A binder for this site has to cover exposed aromatic and aliphatic side chains while accommodating the basic and polar residues beside them. The site spans helices and loops of the ATP-dependent Clp protease adaptor protein ClpS from Saccharomonospora, and the starting point was a 67-residue minibinder.

Target sequence: MTERTARGRWHVDLHHDDVNRYPGMAFVLRHVCGLDKETGVALADEAQRHGTARVLSCDTRDDAERIVAEIQLLGVRATVSVASEDAG

Starting binder: MVDIIEEADDEDDEEQDFKLAEALADTDDEEDIKKYAKRARRYRRRRKPNEEFLDFIRIIIRYIEKQ

Predicted complex (target, then binder):
């Protein structure tokens, strides 16, 4: 039994494209992701500047996938990733 | 749809786009988002929509439709 299993965390990442700007990204972060205004603006800015922003962490894959599905239904690019896969 | 005849007035359209974006960016209220739905749907039907704003309008329309 190893402690490394406690480090598995499921992330929701938003991805900027050249068409979506602050208003759409910030809207999704506030109304779908439930983030406060300041956090949403900072993450929307990060996504625009760096191409992607990690906006939520979930305890289960199902929760992360559910949120990503809602975001994708609105037309914003989003993906799920897991921290253990990023450990490489 | 008589007032839509002014779709050739690009300067007024840009001002309307900005006002809609400001209102939606500032609101936390679902009822306010619903109030702007009519303008969002009308904007999507325009001949020459601003592409940056069109995707924001699409996000709003889909959000309202999922409610």
């Amino acid at each position: 039994m190893t402690e490394r299993t406690a480090r598995g965390r499921w992330h929701v990442d938003l991805h900027h494209d050249d068409v979506n700007r602050y208003p759409g990204m910030a809207f999704v972060l506030r109304h779908v992701c439930g983030l406060d205004k300041e956090t949403g603006v900072a993450l929307a800015d990060e996504a625009q500047r760096h191409g992607t922003a990690r906006v939520l962490s979930c305890d289960t894959r199902d929760d992360a996938e559910r949120i990503v599905a809602e975001i994708q239904l609105l037309g914003v690019r989003a993906t799920v990733s897991v921290a253990s896969e990023d450990a490489g | 749809m008589v007032d839509i005849i002014e779709e050739a007035d690009d300067e007024d359209d840009e001002e309307q786009d900005f006002k809609l974006a400001e209102a939606l960016a500032d609101t936390d209220d679902e009822e306010d988002i619903k109030k702007y739905a009519k303008r969002a749907r009308r904007y999507r039907r325009r001949r020459k929509p601003n592409e940056e704003f069109l995707d924001f309008i699409r996000i709003i329309i889909r959000y309202i439709e999922k409610q």

Nothing was measured in the lab: the structures were computed, and each effect was judged from the predicted interface. Each design was made from, and compared with, the best one so far, called the reference. All replacements were in the binder.

## Design 1

A25I and D29S were together predicted to strengthen binding, and became the reference. The starting binder could not be placed reliably on the target. Now I25, in binder helix 1, lay against target P23, A26 and F27, with a backbone hydrogen bond to H31. Binder S29, in a loop, made no lasting contact, so the added hydrophobic bulk at 25 seemed the likelier cause.

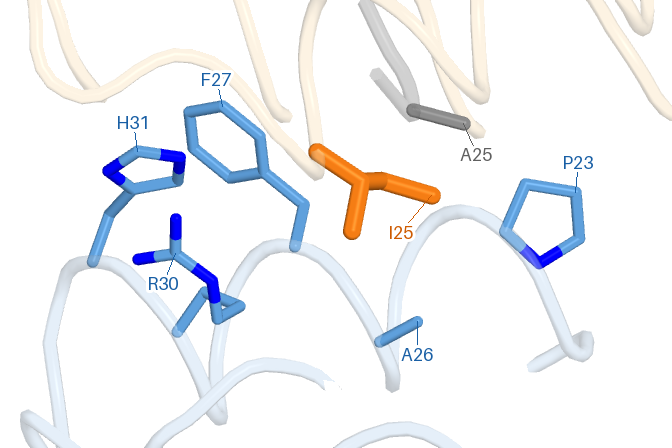
A25I beside target P23, A26, F27, R30 and H31, with the old side chain gray, the new one orange and target residues blue. Only one of the repeated predictions is pictured each time, with dashes for its possible hydrogen bonds; some don't hold up in repeat predictions, and the text doesn't count them.

## Design 2

With D28E and Y63T, predicted binding weakened sharply, and no convincing complex remained. In the reference, binder D28 formed a salt bridge with target R30, while Y63 in binder helix 3 covered target F27, H31, V32 and L74. Lengthening the acid, removing the ring or both could have been responsible.

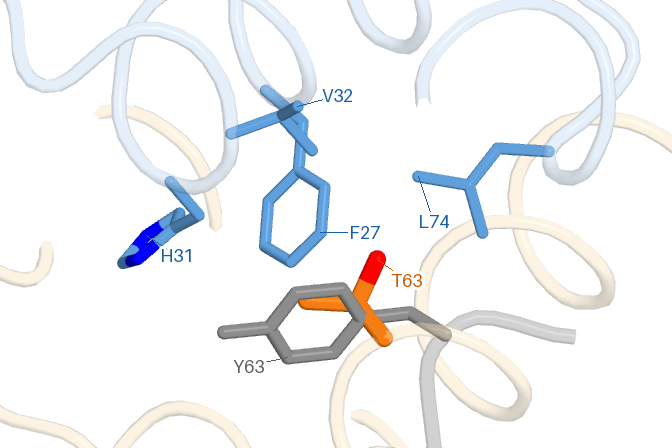
Y63T with target F27, H31, V32 and L74.

## Design 3

I59T and Y63N were predicted to weaken binding greatly, leaving the binder's placement uncertain. Binder I59 had rested on target G24, L74 and V76, one helical turn from binder Y63. Making both smaller and more polar probably left that hydrophobic surface poorly covered.

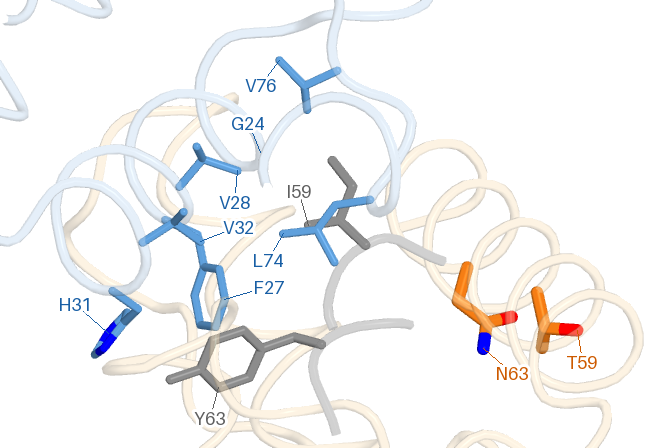
I59T and Y63N laid onto the reference pose, near target G24, F27, V32 and L74.

## Design 4

The combination of L24I, D55N and I60V was predicted to strengthen binding and was carried forward. Binder I24 kept the backbone hydrogen bond to target H31 and added packing on F27. Where binder D55 had only grazed target D18 and V19, N55 packed against V19 and hydrogen-bonded to its backbone, plausibly because an amide can donate a bond that a carboxylate cannot. Binder V60 stayed on target F27, now joined by binder I59. No single replacement could be credited.

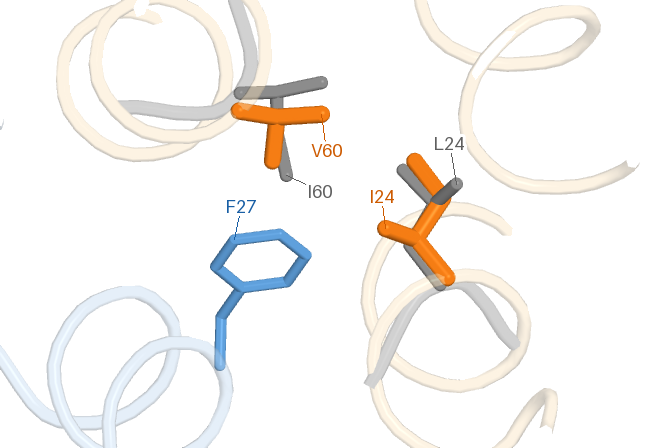
L24I and I60V around target F27.

## Design 5

I59M with K66L left predicted binding about the same, so the reference stood. Binder M59 reached target N20 and V28 but gave up V76, and L66 met target L73 as the lysine had. The hydrogen bond from binder R62 moved from the backbone of target L74 to that of L73. These looked like exchanges with little net value.

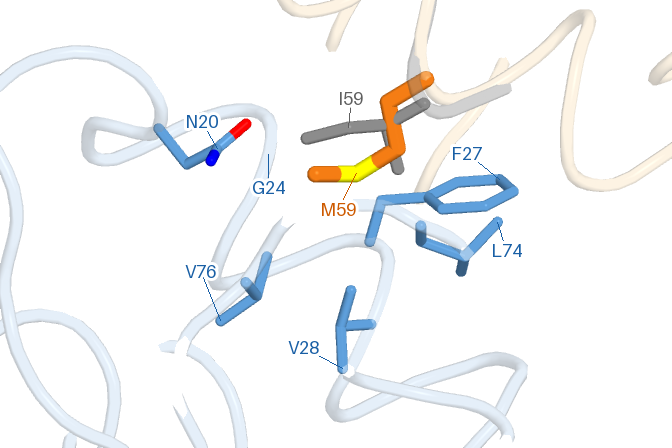
I59M among target N20, G24, F27, V28, L74 and V76.

## Design 6

A large predicted weakening followed I33K, E52D and F56M, and the binder lost its defined position. Binder I33 had touched target F27 and H31, binder E52 had met target R21 and P23, and binder F56 had covered target P23, G24 and F27. A charge in a hydrophobic contact, a shorter acid and a lost ring were all plausible costs.

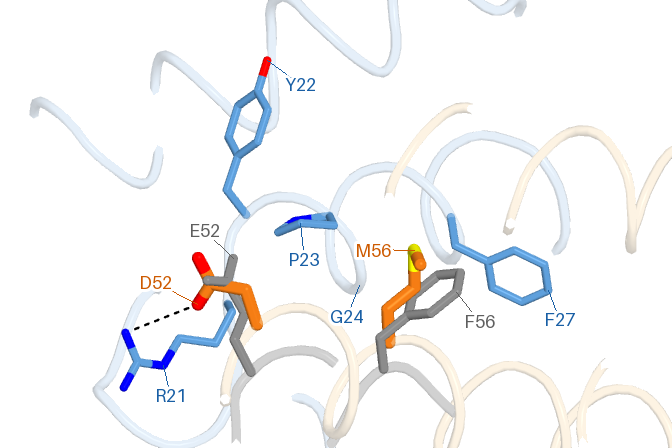
E52D and F56M near target R21, P23, G24 and F27.

## Design 7

I24Y, N55Y and V60N were predicted to weaken binding severely, with no dependable arrangement of the chains. Binder I24 and V60 had both contacted target F27, and binder N55 had bonded to the backbone of target V19. The tyrosines may have been too bulky, and asparagine may have been too polar a partner for the phenyl ring.

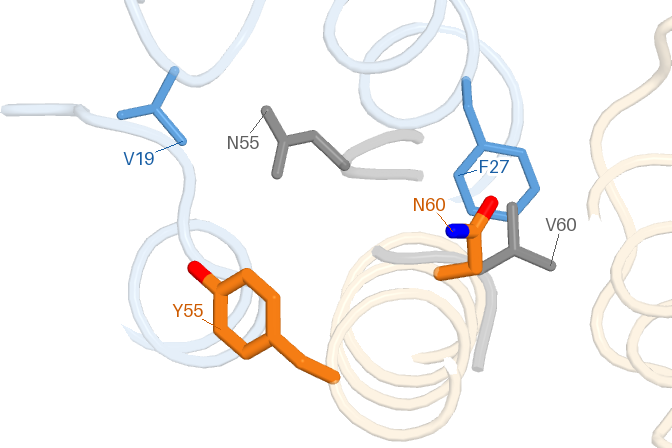
N55Y and V60N laid onto the reference pose, with target V19 and F27.

## Design 8

M1S and K66L strengthened predicted binding, and both were kept. Binder residue 1 had no persistent target contact in either form, while residue 66 remained against target L73. Leucine offers that neighbour an uncharged, hydrophobic partner, although the unchanged contacts did not explain the gain, and K66L had brought none alongside I59M.

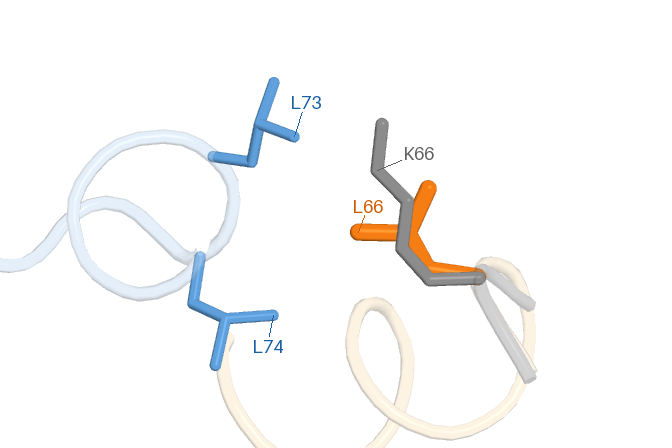
K66L beside target L73 and L74.

## Design 9

D26W and Y63S made no appreciable difference to predicted binding and were not retained. Binder W26 traded a salt bridge to target K37 and a backbone hydrogen bond to R30 for broad packing on A26, R30, K37, G40 and V41. Binder S63 still touched target F27 and L74 but lost H31 and V32. The contact between binder N55 and target V19, which came and went between models, reappeared. Gains may have offset losses; either way, the tyrosine was dispensable in this setting.

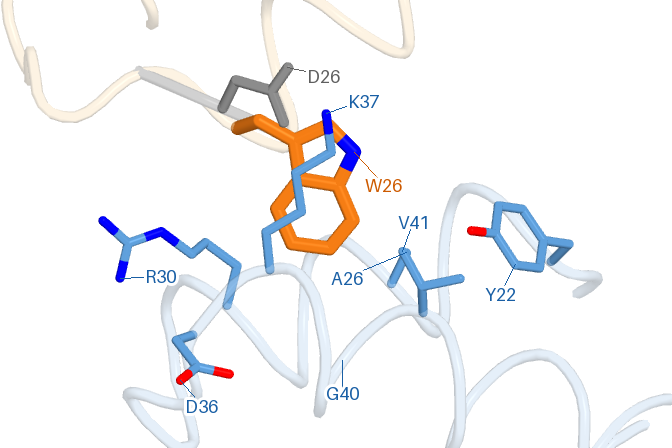
D26W with target A26, R30, K37, G40 and V41.

## Design 10

Together, I25Y, D26W and I59V were predicted to weaken binding. Binder Y25 left target P23 and reached K37 and V41, while binder W26 contacted only K37. Binder residues 24 and 25 both lost their backbone hydrogen bonds to target H31, suggesting that the segment had shifted despite forming new bonds to R30. Meanwhile the shorter binder V59 retained only target G24.

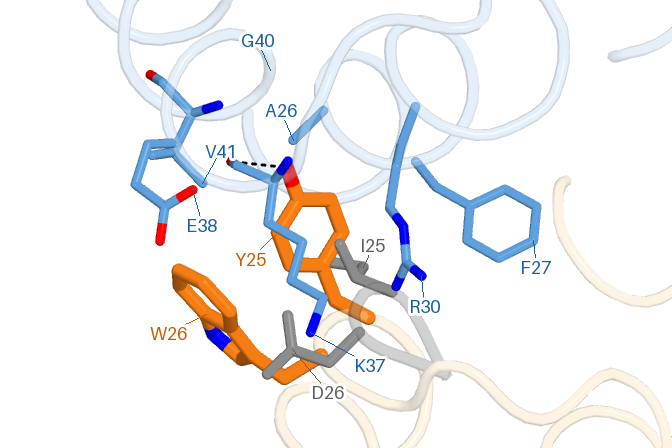
I25Y and D26W near target A26, F27, R30, K37 and V41.

## Design 11

Predicted binding was far weaker with I59T and Y63A. Binder T59 merely brushed target F27, V28 and L74, and binder A63 kept target F27 and L74 without reaching H31 or V32. As in design 3, shrinking both neighbours probably removed too much hydrophobic packing.

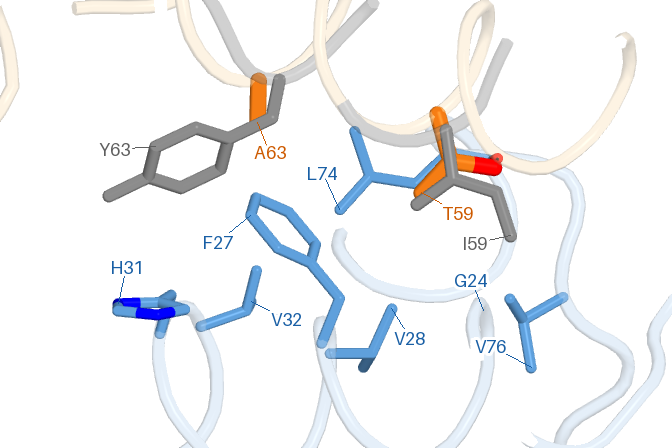
I59T and Y63A facing target F27, V28, H31, V32 and L74.

## Design 12

I59L and V60F were predicted to strengthen binding, giving a new reference. Binder L59 exchanged target V76 for V28 while holding G24, F27 and L74. Binder F60 stayed on target F27, which binder I33 no longer touched. Leucine's different branching, contact between aromatic rings, or both may have improved the fit.

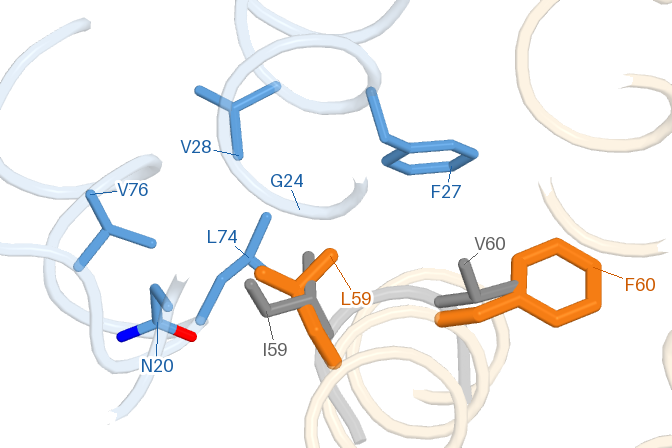
I59L and V60F with target G24, F27, V28, L74 and V76.

## Design 13

The pair L59K and L66M weakened predicted binding. Binder K59 hydrogen-bonded to target N20 and the backbone of L74, but left F27 and V28. Binder M66 spread from target L73 onto E70 and L74. The added contacts apparently did not repay the cost, most likely that of putting a charge on a hydrophobic patch.

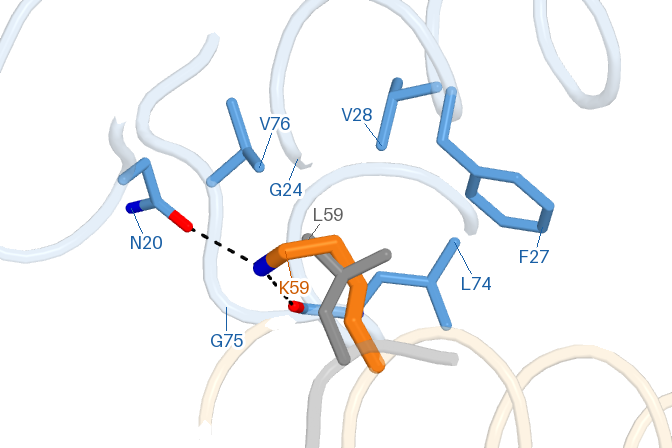
L59K among target N20, G24, F27, V28 and L74.

## Design 14

F18K, T27A and F60Y were predicted to strengthen binding, and all entered the reference. Binder T27 had scarcely reached target H31, whereas A27 made a backbone hydrogen bond to target R30 as binder D26 lost its own. Binder Y60 remained on target F27, and binder K18 had no stable contact. Binder I33 gained target F27 and H31, while binder Y63 released H31. The benefit could not be assigned to one change.

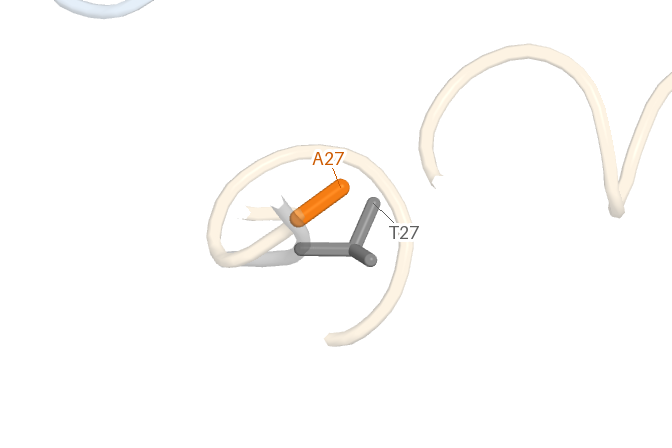
T27A in the binder, with no target residue close enough to be drawn.

## Design 15

After D26E and A37F, predicted binding was essentially unchanged, and the reference stayed. Binder E26 lay against target K37 just as the aspartate had. Binder position 37, in helix 2, did not engage the target steadily with either side chain.

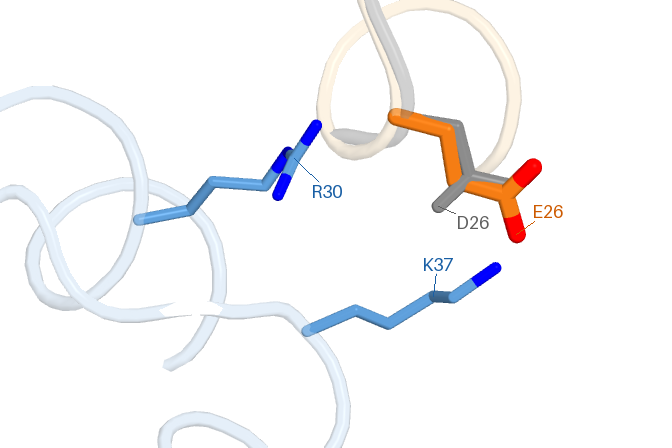
D26E beside target R30 and K37.

## Design 16

E52D and L59H were predicted to weaken binding drastically, and the binder could no longer be placed with confidence. Binder L59 had covered target G24, F27, V28 and L74, a surface probably ill suited to a polar imidazole. Shortening binder E52, which had leaned on target R21, could also have contributed.

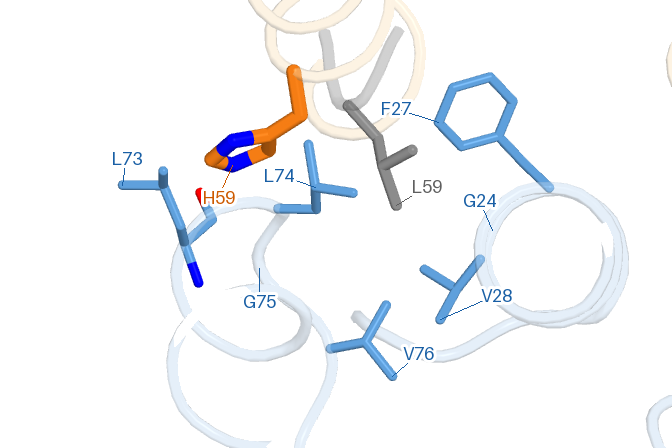
L59H near target G24, F27, V28 and L74.

## Design 17

With R39Q, E51R and Y60V, binding was predicted to weaken. Binder positions 39 and 51 had no regular target contact before or after. Binder V60 still touched target F27, but the backbone hydrogen bond from binder A27 to target R30 disappeared. Losing the ring was a reasonable explanation, consistent with design 12, though the altered charges could not be excluded.

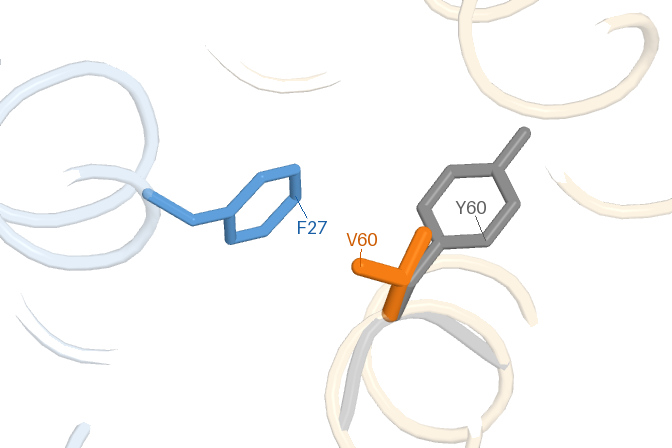
Y60V against target F27.

## What the target wants

The best binder overall was design 14, with a confidently modelled interface and far stronger predicted binding than the start. It carried M1S, F18K, L24I, A25I, T27A, D29S, D55N, I59L, I60Y and K66L.

Final binder: SVDIIEEADDEDDEEQDKKLAEAIIDADSEEDIKKYAKRARRYRRRRKPNEEFLNFIRLYIRYIELQ

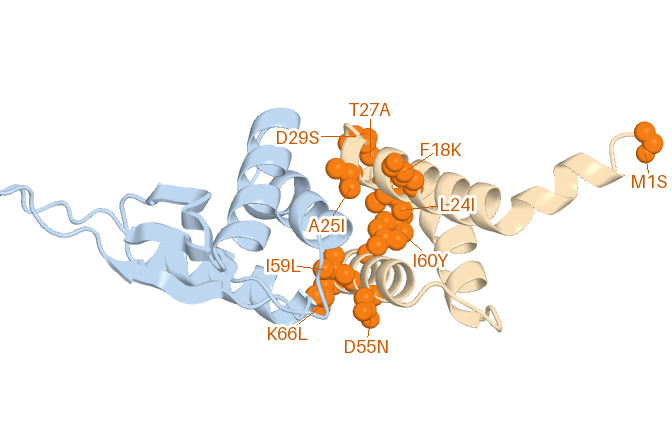
The whole final complex, with the target pale blue, the binder pale orange and side chains that differ from the start as orange spheres.

The predictions favored surrounding target F27 with hydrophobic side chains, supplied by binder I24 and I25 in helix 1, I33 in helix 2, and F56, L59, Y60 and Y63 in helix 3. They favored isoleucine at binder 24 and 25, an aromatic ring at 60, and leucine or a similarly sized nonpolar residue at 59. Binder L66 extended this cover to target L73.

Around that core, the favored design made backbone hydrogen bonds from binder 24, 25 and 27 to target R30 or H31, and a salt bridge from binder D28 to target R30. Binder N55 and R62 supplied hydrogen bonds to the target backbone at V19 and L73.

Because replacements always came in groups, the warnings are inferences too. The predictions disfavored small, polar or charged residues at binder 59, especially with a smaller residue at 63. They also went against combinations that put tyrosine at 24 or 25, shortened E52, or brought lysine or asparagine into the hydrophobic shell around target F27.